# Designing a minibinder for Pam3 baseplate plug gp18

The target is a cyanophage baseplate Pam3 plug gp18 domain-containing protein from Bacillales.

Target sequence: MGRVIEIKKNMIPYRFEIVLCSELFSFLVDYNAVSDSFSVDLYKDQELIVSGEQLVYGSPLFADFSDTRLPSVDLIPCDEANNETVVTWSNLSESVFLFVVEKDGAL

Starting binder sequence: QEEEEYIEVIENGFPIRYYPDPEDVEFTKKFTKLIERYLALKKLLKELLKADKDGDFSGDDVEELEEELEKLEEELKEFDKEWKRRRRRRRKKQ

The predicted pose of the binder on its target:
């Protein structure tokens, strides 16, 4: 059973705080209508760590970064039914969800 | 540490804190409606282009829809400029 973070499209742009692996993180959520894509800025201890990270279908957030301050889980936008191939306004929080995946898990 | 008002909810087993900004409520409502209309019309255009290829619909309907989409793109660009202004304001609060 996968746990998800629900992105509130009707609140964008907005900030939320969440505990991941016993560490507190702050996210600022943005959307670009021309490219039909979502992005997040990641903060820890009020310091910006990553700016403008796009939600890419099936790709763990922050995969290209080697920063020890990053969350120790994978955050992966995907559709459990495997009916989607991209993250869009229409499908995020409808069929595509941002999954929290522990790195020592089978997935 | 500034003491901002927040709403804490449990969503999917996560305690999440939201920091609502009431100055953004009407902006976000208008922006969301514009986004949804733009995406719906893009989908309709795609469907009409498929039907026009089969000879079922006239090109006049396609032109009218393309003109409306161009208008909506201009409106979205203006909202995007305002969104960038609000994003800069939020970074100053950090």
């Amino acid at each position: 059973m996968g746990r998800v973070i629900e992105i509130k499209k009707n609140m964008i742009p907005y900030r939320f705080e969440i505990v991941l692996c016993s560490e507190l993180f702050s996210f600022l959520v943005d959307y670009n209508a021309v490219s039909d894509s979502f992005s997040v800025d990641l903060y820890k201890d009020q310091e910006l760590i990553v700016s403008g990270e796009q939600l890419v279908y099936g790709s763990p957030l922050f995969a290209d970064f080697s920063d020890t301050r990053l969350p120790s889980v994978d955050l992966i936008p995907c559709d459990e039914a495997n009916n989607e191939t991209v993250v869009t306004w229409s499908n995020l929080s409808e069929s595509v969800f941002l999954f929290v995946v522990e790195k020592d898990g089978a997935l | 540490q500034e003491e901002e008002e927040y709403i804490e909810v449990i969503e999917n087993g996560f305690p999440i804190r939201y920091y609502p900004d009431p100055e953004d409520v009407e902006f976000t409502k208008k922006f969301t409606k514009l986004i949804e209309r733009y995406l719906a019309l893009k989908k309709l255009l795609k469907e009409l282009l498929k039907a026009d290829k089969d000879g079922d619909f006239s090109g006049d309907d396609v032109e009218e829809l393309e003109e409306e989409l161009e208008k909506l793109e201009e409106e979205l660009k203006e909202f995007d400029k305002e969104w960038k202004r609000r994003r800069r304001r939020r970074r100053k609060k950090q």

All structures and binding outcomes here are computed, not measured.

## 1. E11M, Y19V and T32D

Are the binder substitutions E11M, Y19V and T32D expected to be affinity-enhancing or affinity-reducing?

Prediction: Expected to be strongly reducing.

In the starting design, binder E11 forms a salt bridge with target K8, Y19 lies against target R15 and E17, and T32 touches target W89. The mutant cannot be placed reliably, so the loss of a charge pair and an aromatic ring is only a possible explanation. The starting design remains the current lead.

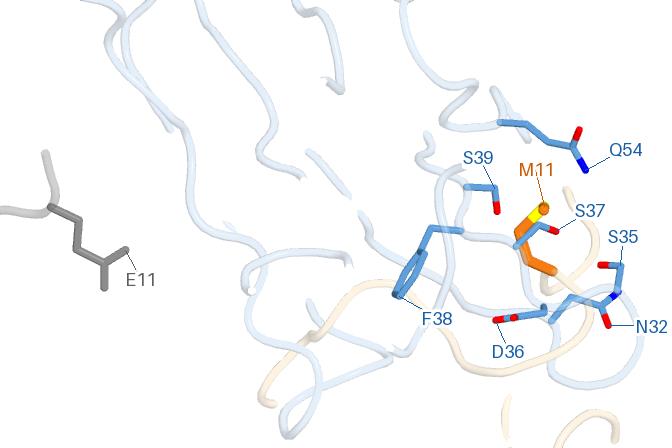
E11M, with the mutant overlaid on the earlier pose near target N32, D36 and F38; in close-ups, old side chains are gray, new ones orange and target residues blue. Only one of the repeated predictions is pictured each time, with dashes for its possible hydrogen bonds; the text follows the consensus of the predictions, so the two can differ.

## 2. F14R, E36I and W83I

What's the likely effect of F14R, E36I and W83I?

Prediction: Likely a large loss in binding.

Binder F14 rests on target R3, V4, I18 and V100, a mostly hydrophobic patch where arginine's charge is probably unwelcome. Binder E36 touches target W89, and W83 covers target P13. No dependable pose emerges to separate the three effects.

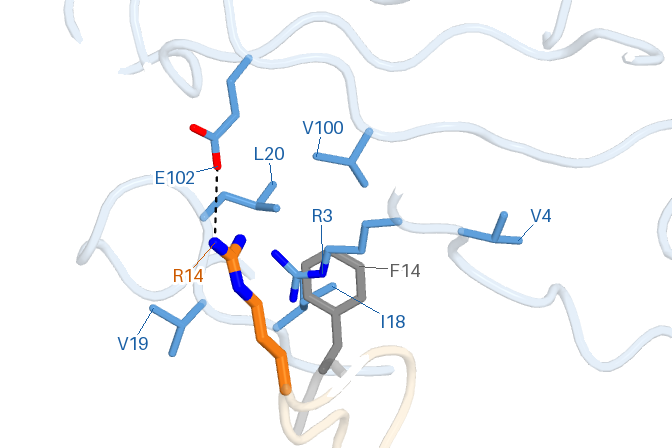
F14R beside target R3, V4, I18 and V100.

## 3. E11D, F14G and R17L

How does predicted affinity change with E11D, F14G and R17L?

Prediction: Predicted affinity falls.

Glycine removes the binder's F14 ring and may loosen the strand in which R17 pairs its backbone with target E17. Aspartate shortens the reach toward target K8. With the pose uncertain, these remain inferences.

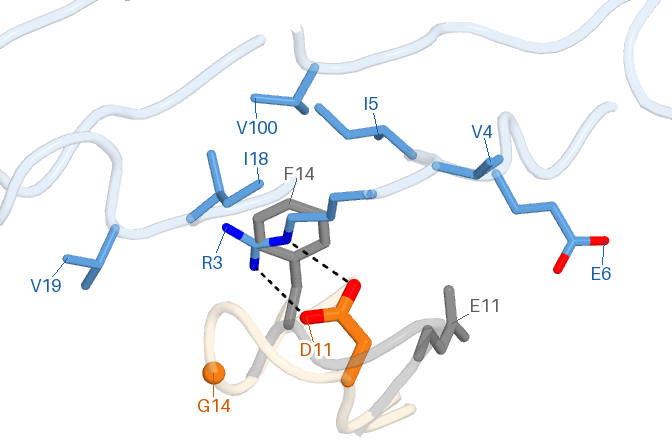
F14G and E11D near target R3, V4, E6 and I18.

## 4. T28I, L39Y and R90Y

Should T28I, L39Y and R90Y enhance or reduce affinity?

Prediction: Expected to reduce it.

In the current lead, T28 sits against target M11, L39 meets target W89, and R90 grazes target L28. More hydrophobic or aromatic groups might seem suited to such partners, but the mutant finds no convincing placement, and the contacts do not reveal why.

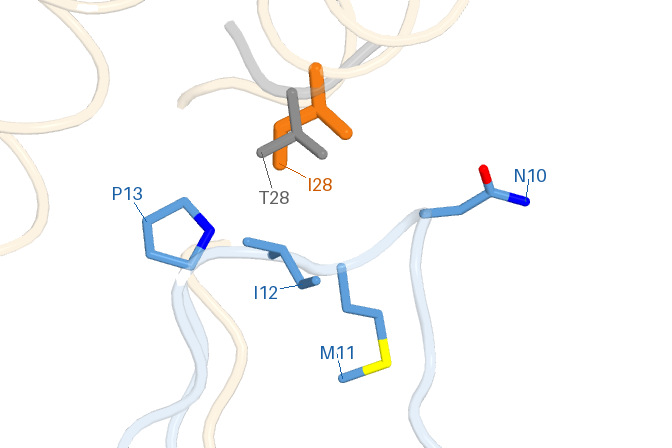
T28I beside target N10, M11, I12 and P13.

## 5. N12Y, G13V and P15E

What are N12Y, G13V and P15E likely to do?

Prediction: Likely a large loss in binding.

Binder N12 hydrogen-bonds to the backbone of target V4, and the backbone of binder G13 bonds to target R3. Valine may distort this loop, since glycine adopts angles that branched residues resist. P15E also puts an acid near target E17, I18 and V19. The mutant's position is too uncertain to check either idea.

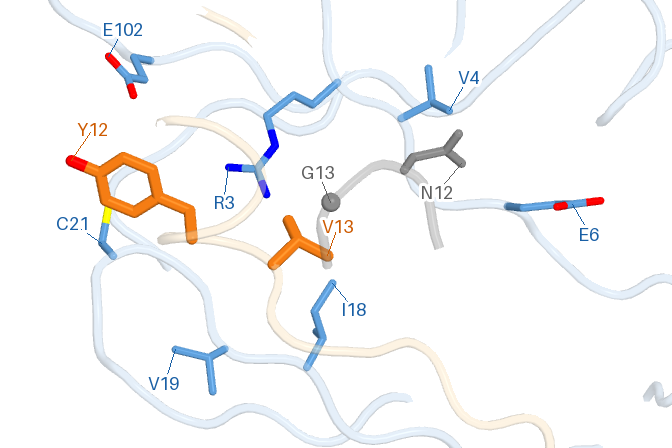
N12Y and G13V, with the mutant overlaid on the earlier pose near target R3, V4 and E6.

## 6. N12A, I35T and L39I

Describe the change in predicted affinity resulting from N12A, I35T and L39I.

Prediction: Predicted affinity falls.

Binder A12 touches target R3 but lacks asparagine's hydrogen bond to target V4, and the bond from binder G13 to target R3 disappears too. Binder T35 still meets target Y31 and W89, though with less hydrophobic surface, and I39 keeps its contact with that tryptophan. New hydrogen bonds to the target backbone at E6 and R15 apparently cannot compensate.

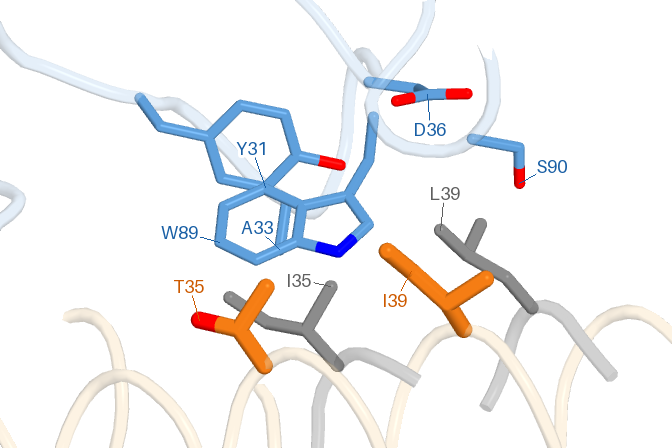
I35T and L39I near target Y31, A33 and W89.

## 7. I35E and Q94K

Are I35E and Q94K expected to be affinity-enhancing or affinity-reducing?

Prediction: Expected to be strongly reducing.

Binder I35 packs against target Y31 and W89, whereas the terminal Q94 only brushes target Q46. The mutant has no trustworthy pose, but I35E is the likelier cause, because burying a carboxylate against aromatic rings is costly.

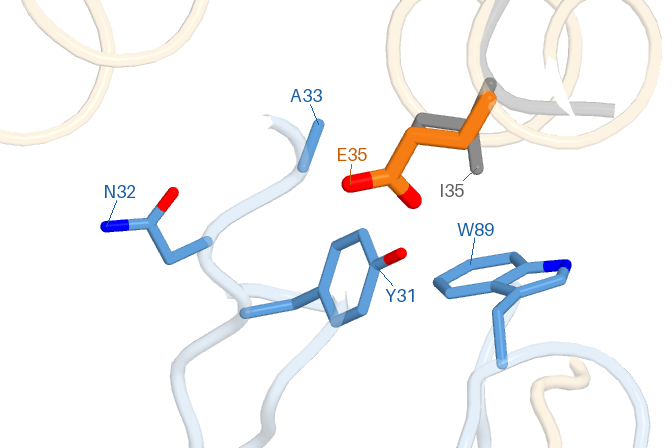
I35E, with the mutant overlaid on the earlier pose near target Y31 and W89.

## 8. F14E and R17Y

What's the likely effect of F14E and R17Y?

Prediction: Likely a loss in binding.

Binder E14 stays against target R3 but gives up phenylalanine's contacts with target V4, I18 and V100. Binder Y17 preserves the backbone pairing with target E17 and adds packing there. Despite some new contacts nearby, binder E11 and G13 lose their bonds to target K8 and R3. Uncovering the hydrophobic patch plausibly drives the decline.

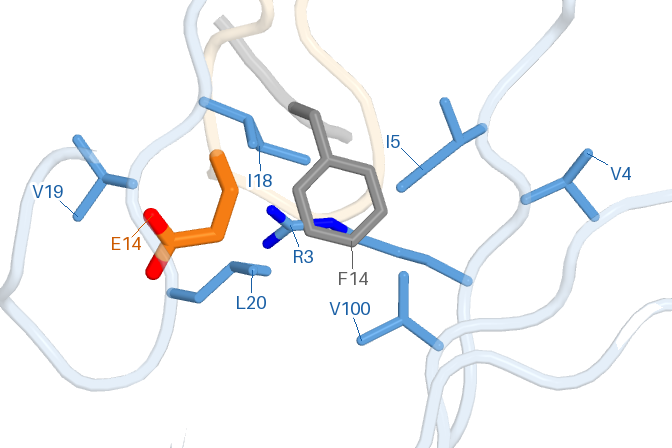
F14E beside target R3, V4, I18 and V100.

## 9. P15L, W83F and R91I

What happens to predicted affinity with P15L, W83F and R91I?

Prediction: Predicted affinity rises.

Proline has no backbone NH to offer a neighboring strand. Binder L15 does, and it both hydrogen-bonds to the backbone of target V19 and packs against that residue. Binder F83 reaches target P13, Y14 and L28, where tryptophan engages only the proline. Binder I91 settles against target R15 and Y43, where arginine makes just a glancing contact with the tyrosine. Any of these could contribute, and all three carry forward into the new lead.

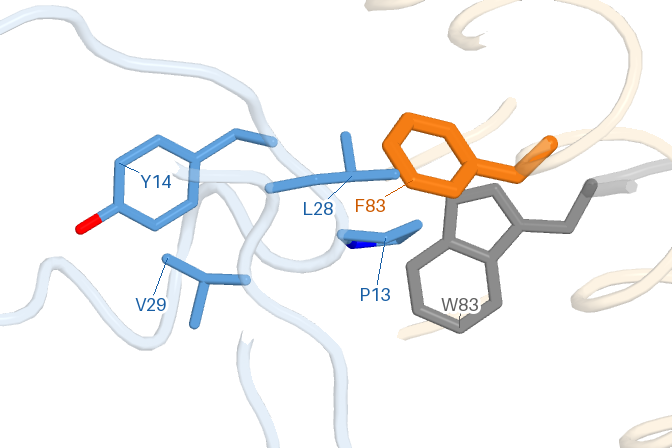
W83F, with the old binder overlaid on the new pose near target P13, Y14 and L28.

## 10. Y19A and R88Q

Should Y19A and R88Q enhance or reduce affinity?

Prediction: Expected to reduce it.

Alanine forfeits the packing of binder Y19 on target R15 and E17, along with its hydrogen bond to that glutamate. Glutamine removes the current lead's salt bridge from R88 to target D41. Neither replacement holds a lasting contact, and binder E4 also loses its salt bridge with target R15, so both substitutions may be costly.

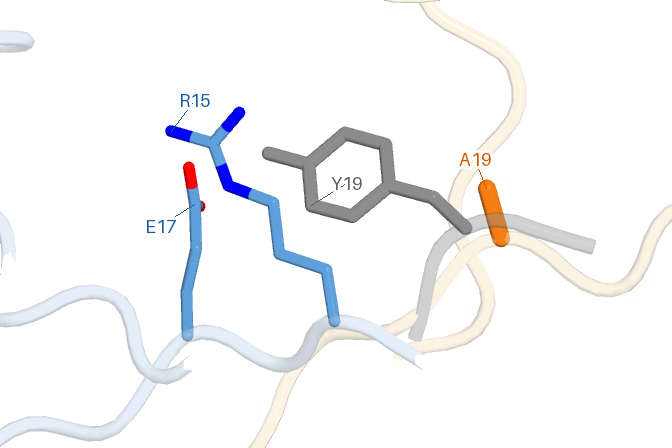
Y19A beside target R15 and E17.

## 11. E11Y, T28M and I91N

What are E11Y, T28M and I91N likely to do?

Prediction: Likely a large loss in binding.

Tyrosine cannot replace the charge that binder E11 offers target K8, and asparagine is a polar stand-in for I91 against target R15 and Y43. Methionine adds length at binder position 28, which skims target M11, I12 and P13. The modelled complex is too uncertain to show which matters most.

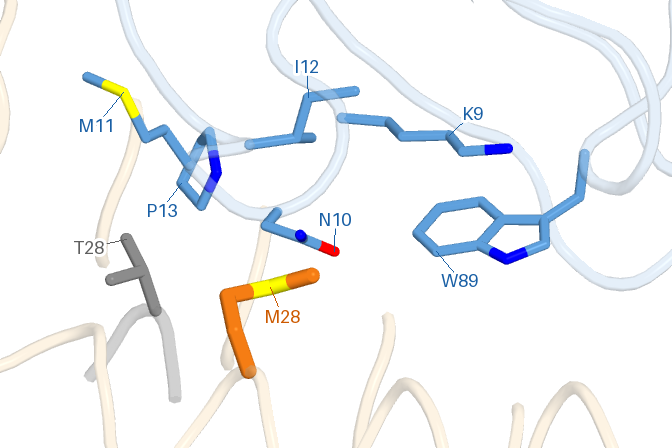
T28M near target M11, I12, P13 and W89.

## 12. E4D, Y38F and R87E

Describe the change in predicted affinity resulting from E4D, Y38F and R87E.

Prediction: Predicted affinity rises.

Binder E87 keeps arginine's packing on target L28 and gains a salt bridge with target R15. Meanwhile, the shortened D4 loses its own bridge to that arginine, and binder R88 loses its bridge to target D41. Binder F38 touches target A33 and V34 just as tyrosine does. The charge reversal is an appealing explanation, though it is not tested alone. This mutant becomes the current lead.

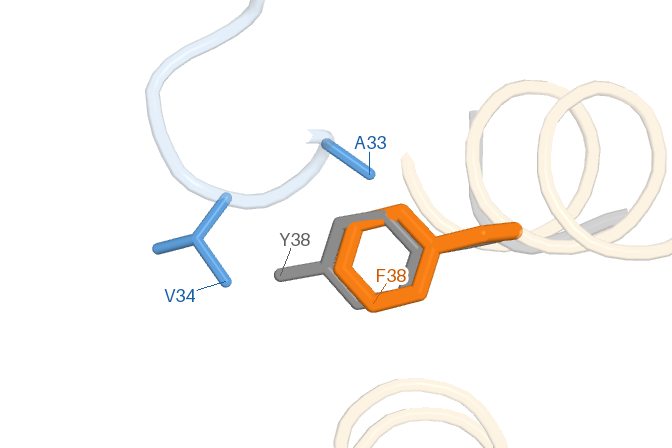
Y38F beside target A33 and V34.

## 13. E73F and I91M

Are E73F and I91M expected to be affinity-enhancing or affinity-reducing?

Prediction: Expected to be reducing.

Binder F73 touches target V34, as glutamate already does, so the ring gains no new partner. Binder M91 retains target R15 and Y43 but loses isoleucine's contact with target Q46. A backbone hydrogen bond between binder Y19 and target R15 also goes. The compact isoleucine may fit better, although these modest differences only partly explain the result.

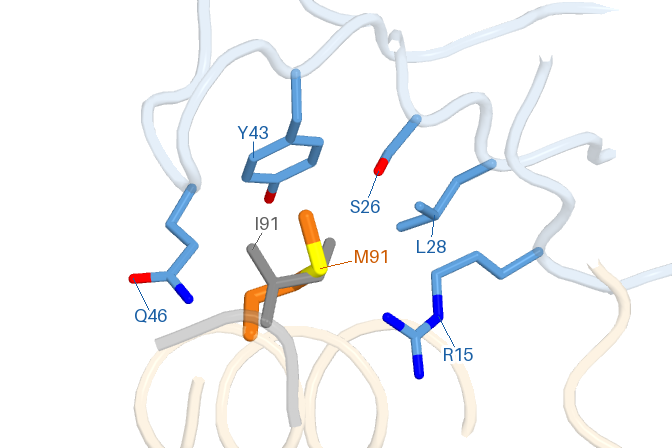
I91M near target R15, Y43 and Q46.

## 14. F14I, F31L and E36V

What's the likely effect of F14I, F31L and E36V?

Prediction: Likely a large loss in binding.

In the current lead, F14 spans target R3, I5, I18, L20 and V100, while F31 covers target I12 and P13. Binder E36 hardly reaches target W89. No reliable pose is found, but the loss suggests that smaller aliphatic groups cannot replace one or both rings, even though they are hydrophobic.

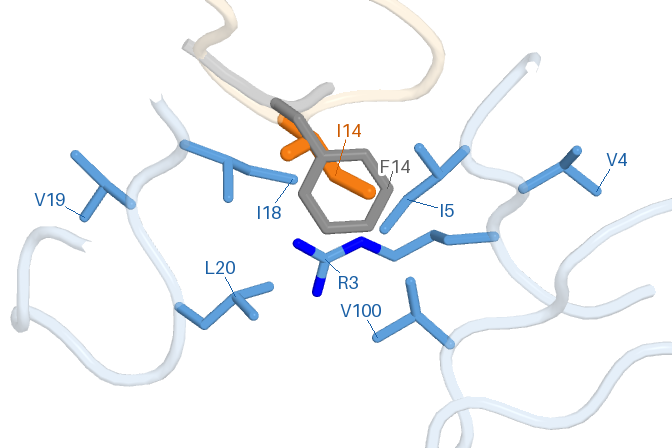
F14I near target R3, I5, I18, L20 and V100.

## 15. I16L and T32Y

How does predicted affinity change with I16L and T32Y?

Prediction: Predicted affinity rises.

Binder L16 packs against target F16 and I18 just as isoleucine does. Binder Y32 keeps threonine's contacts with target N10 and W89 and adds hydrogen bonds to the target backbone at K9 and N10. A ring tipped with a far-reaching hydroxyl seems well suited here, although leucine may also help. Both substitutions join the current lead.

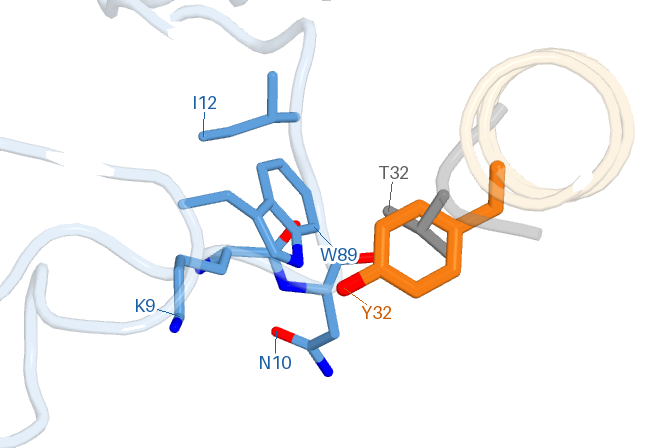
T32Y beside target K9, N10, I12 and W89.

## 16. Y19F and F38Y

Should Y19F and F38Y enhance or reduce affinity?

Prediction: Expected to do neither.

Binder F19 loses the hydrogen bond to target E17 but packs against target R15, F16 and E17. Binder Y38 keeps the same partners, target A33 and V34. Unless the two effects cancel, the rings appear to matter more than the hydroxyls. The current lead is retained.

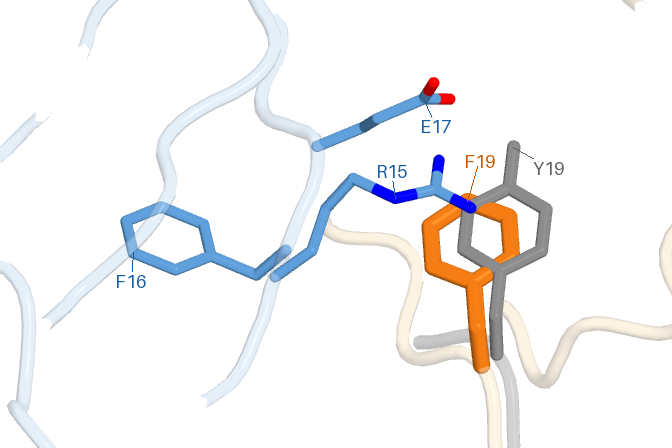
Y19F beside target R15, F16 and E17.

## The best design and what the target favors

Mutant 15 is the best overall, with a confidently modelled interface and far stronger predicted binding than the starting design. It carries E4D, P15L, I16L, Y38F, T32Y, W83F, R87E and R91I.

Final binder sequence: QEEDEYIEVIENGFLLRYYPDPEDVEFTKKFYKLIERFLALKKLLKELLKADKDGDFSGDDVEELEEELEKLEEELKEFDKEFKRRERRRIKKQ

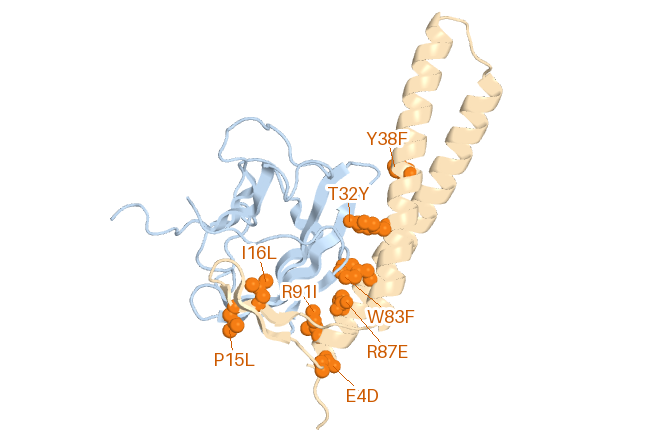
The final complex, with the target pale blue, the binder pale orange and side chains that differ from the start shown as orange spheres.

The predictions favor a binder strand that pairs with the target backbone at E17 and V19, with a residue such as leucine at binder position 15 to supply an NH. Around it, they favor F14 over the target's I18, L20 and V100 patch, an aliphatic residue at 16, Y18 against target M11, Y14 and F16, and an aromatic ring at 19 beside target R15.

On the binder's helices, the favored groups are F31 and F83 around target P13, Y32 reaching the target backbone at K9 and N10, I35 against target Y31, and I91 against target Y43. Binder E11 and E87 complement target K8 and R15.

The predictions argue against replacing F14 with small, charged or aliphatic residues, removing the ring at 19, putting polar groups at 35 or 91, and crowding the binder's N12–G13 loop. Because every mutant combines substitutions, each preference for a single position remains an inference.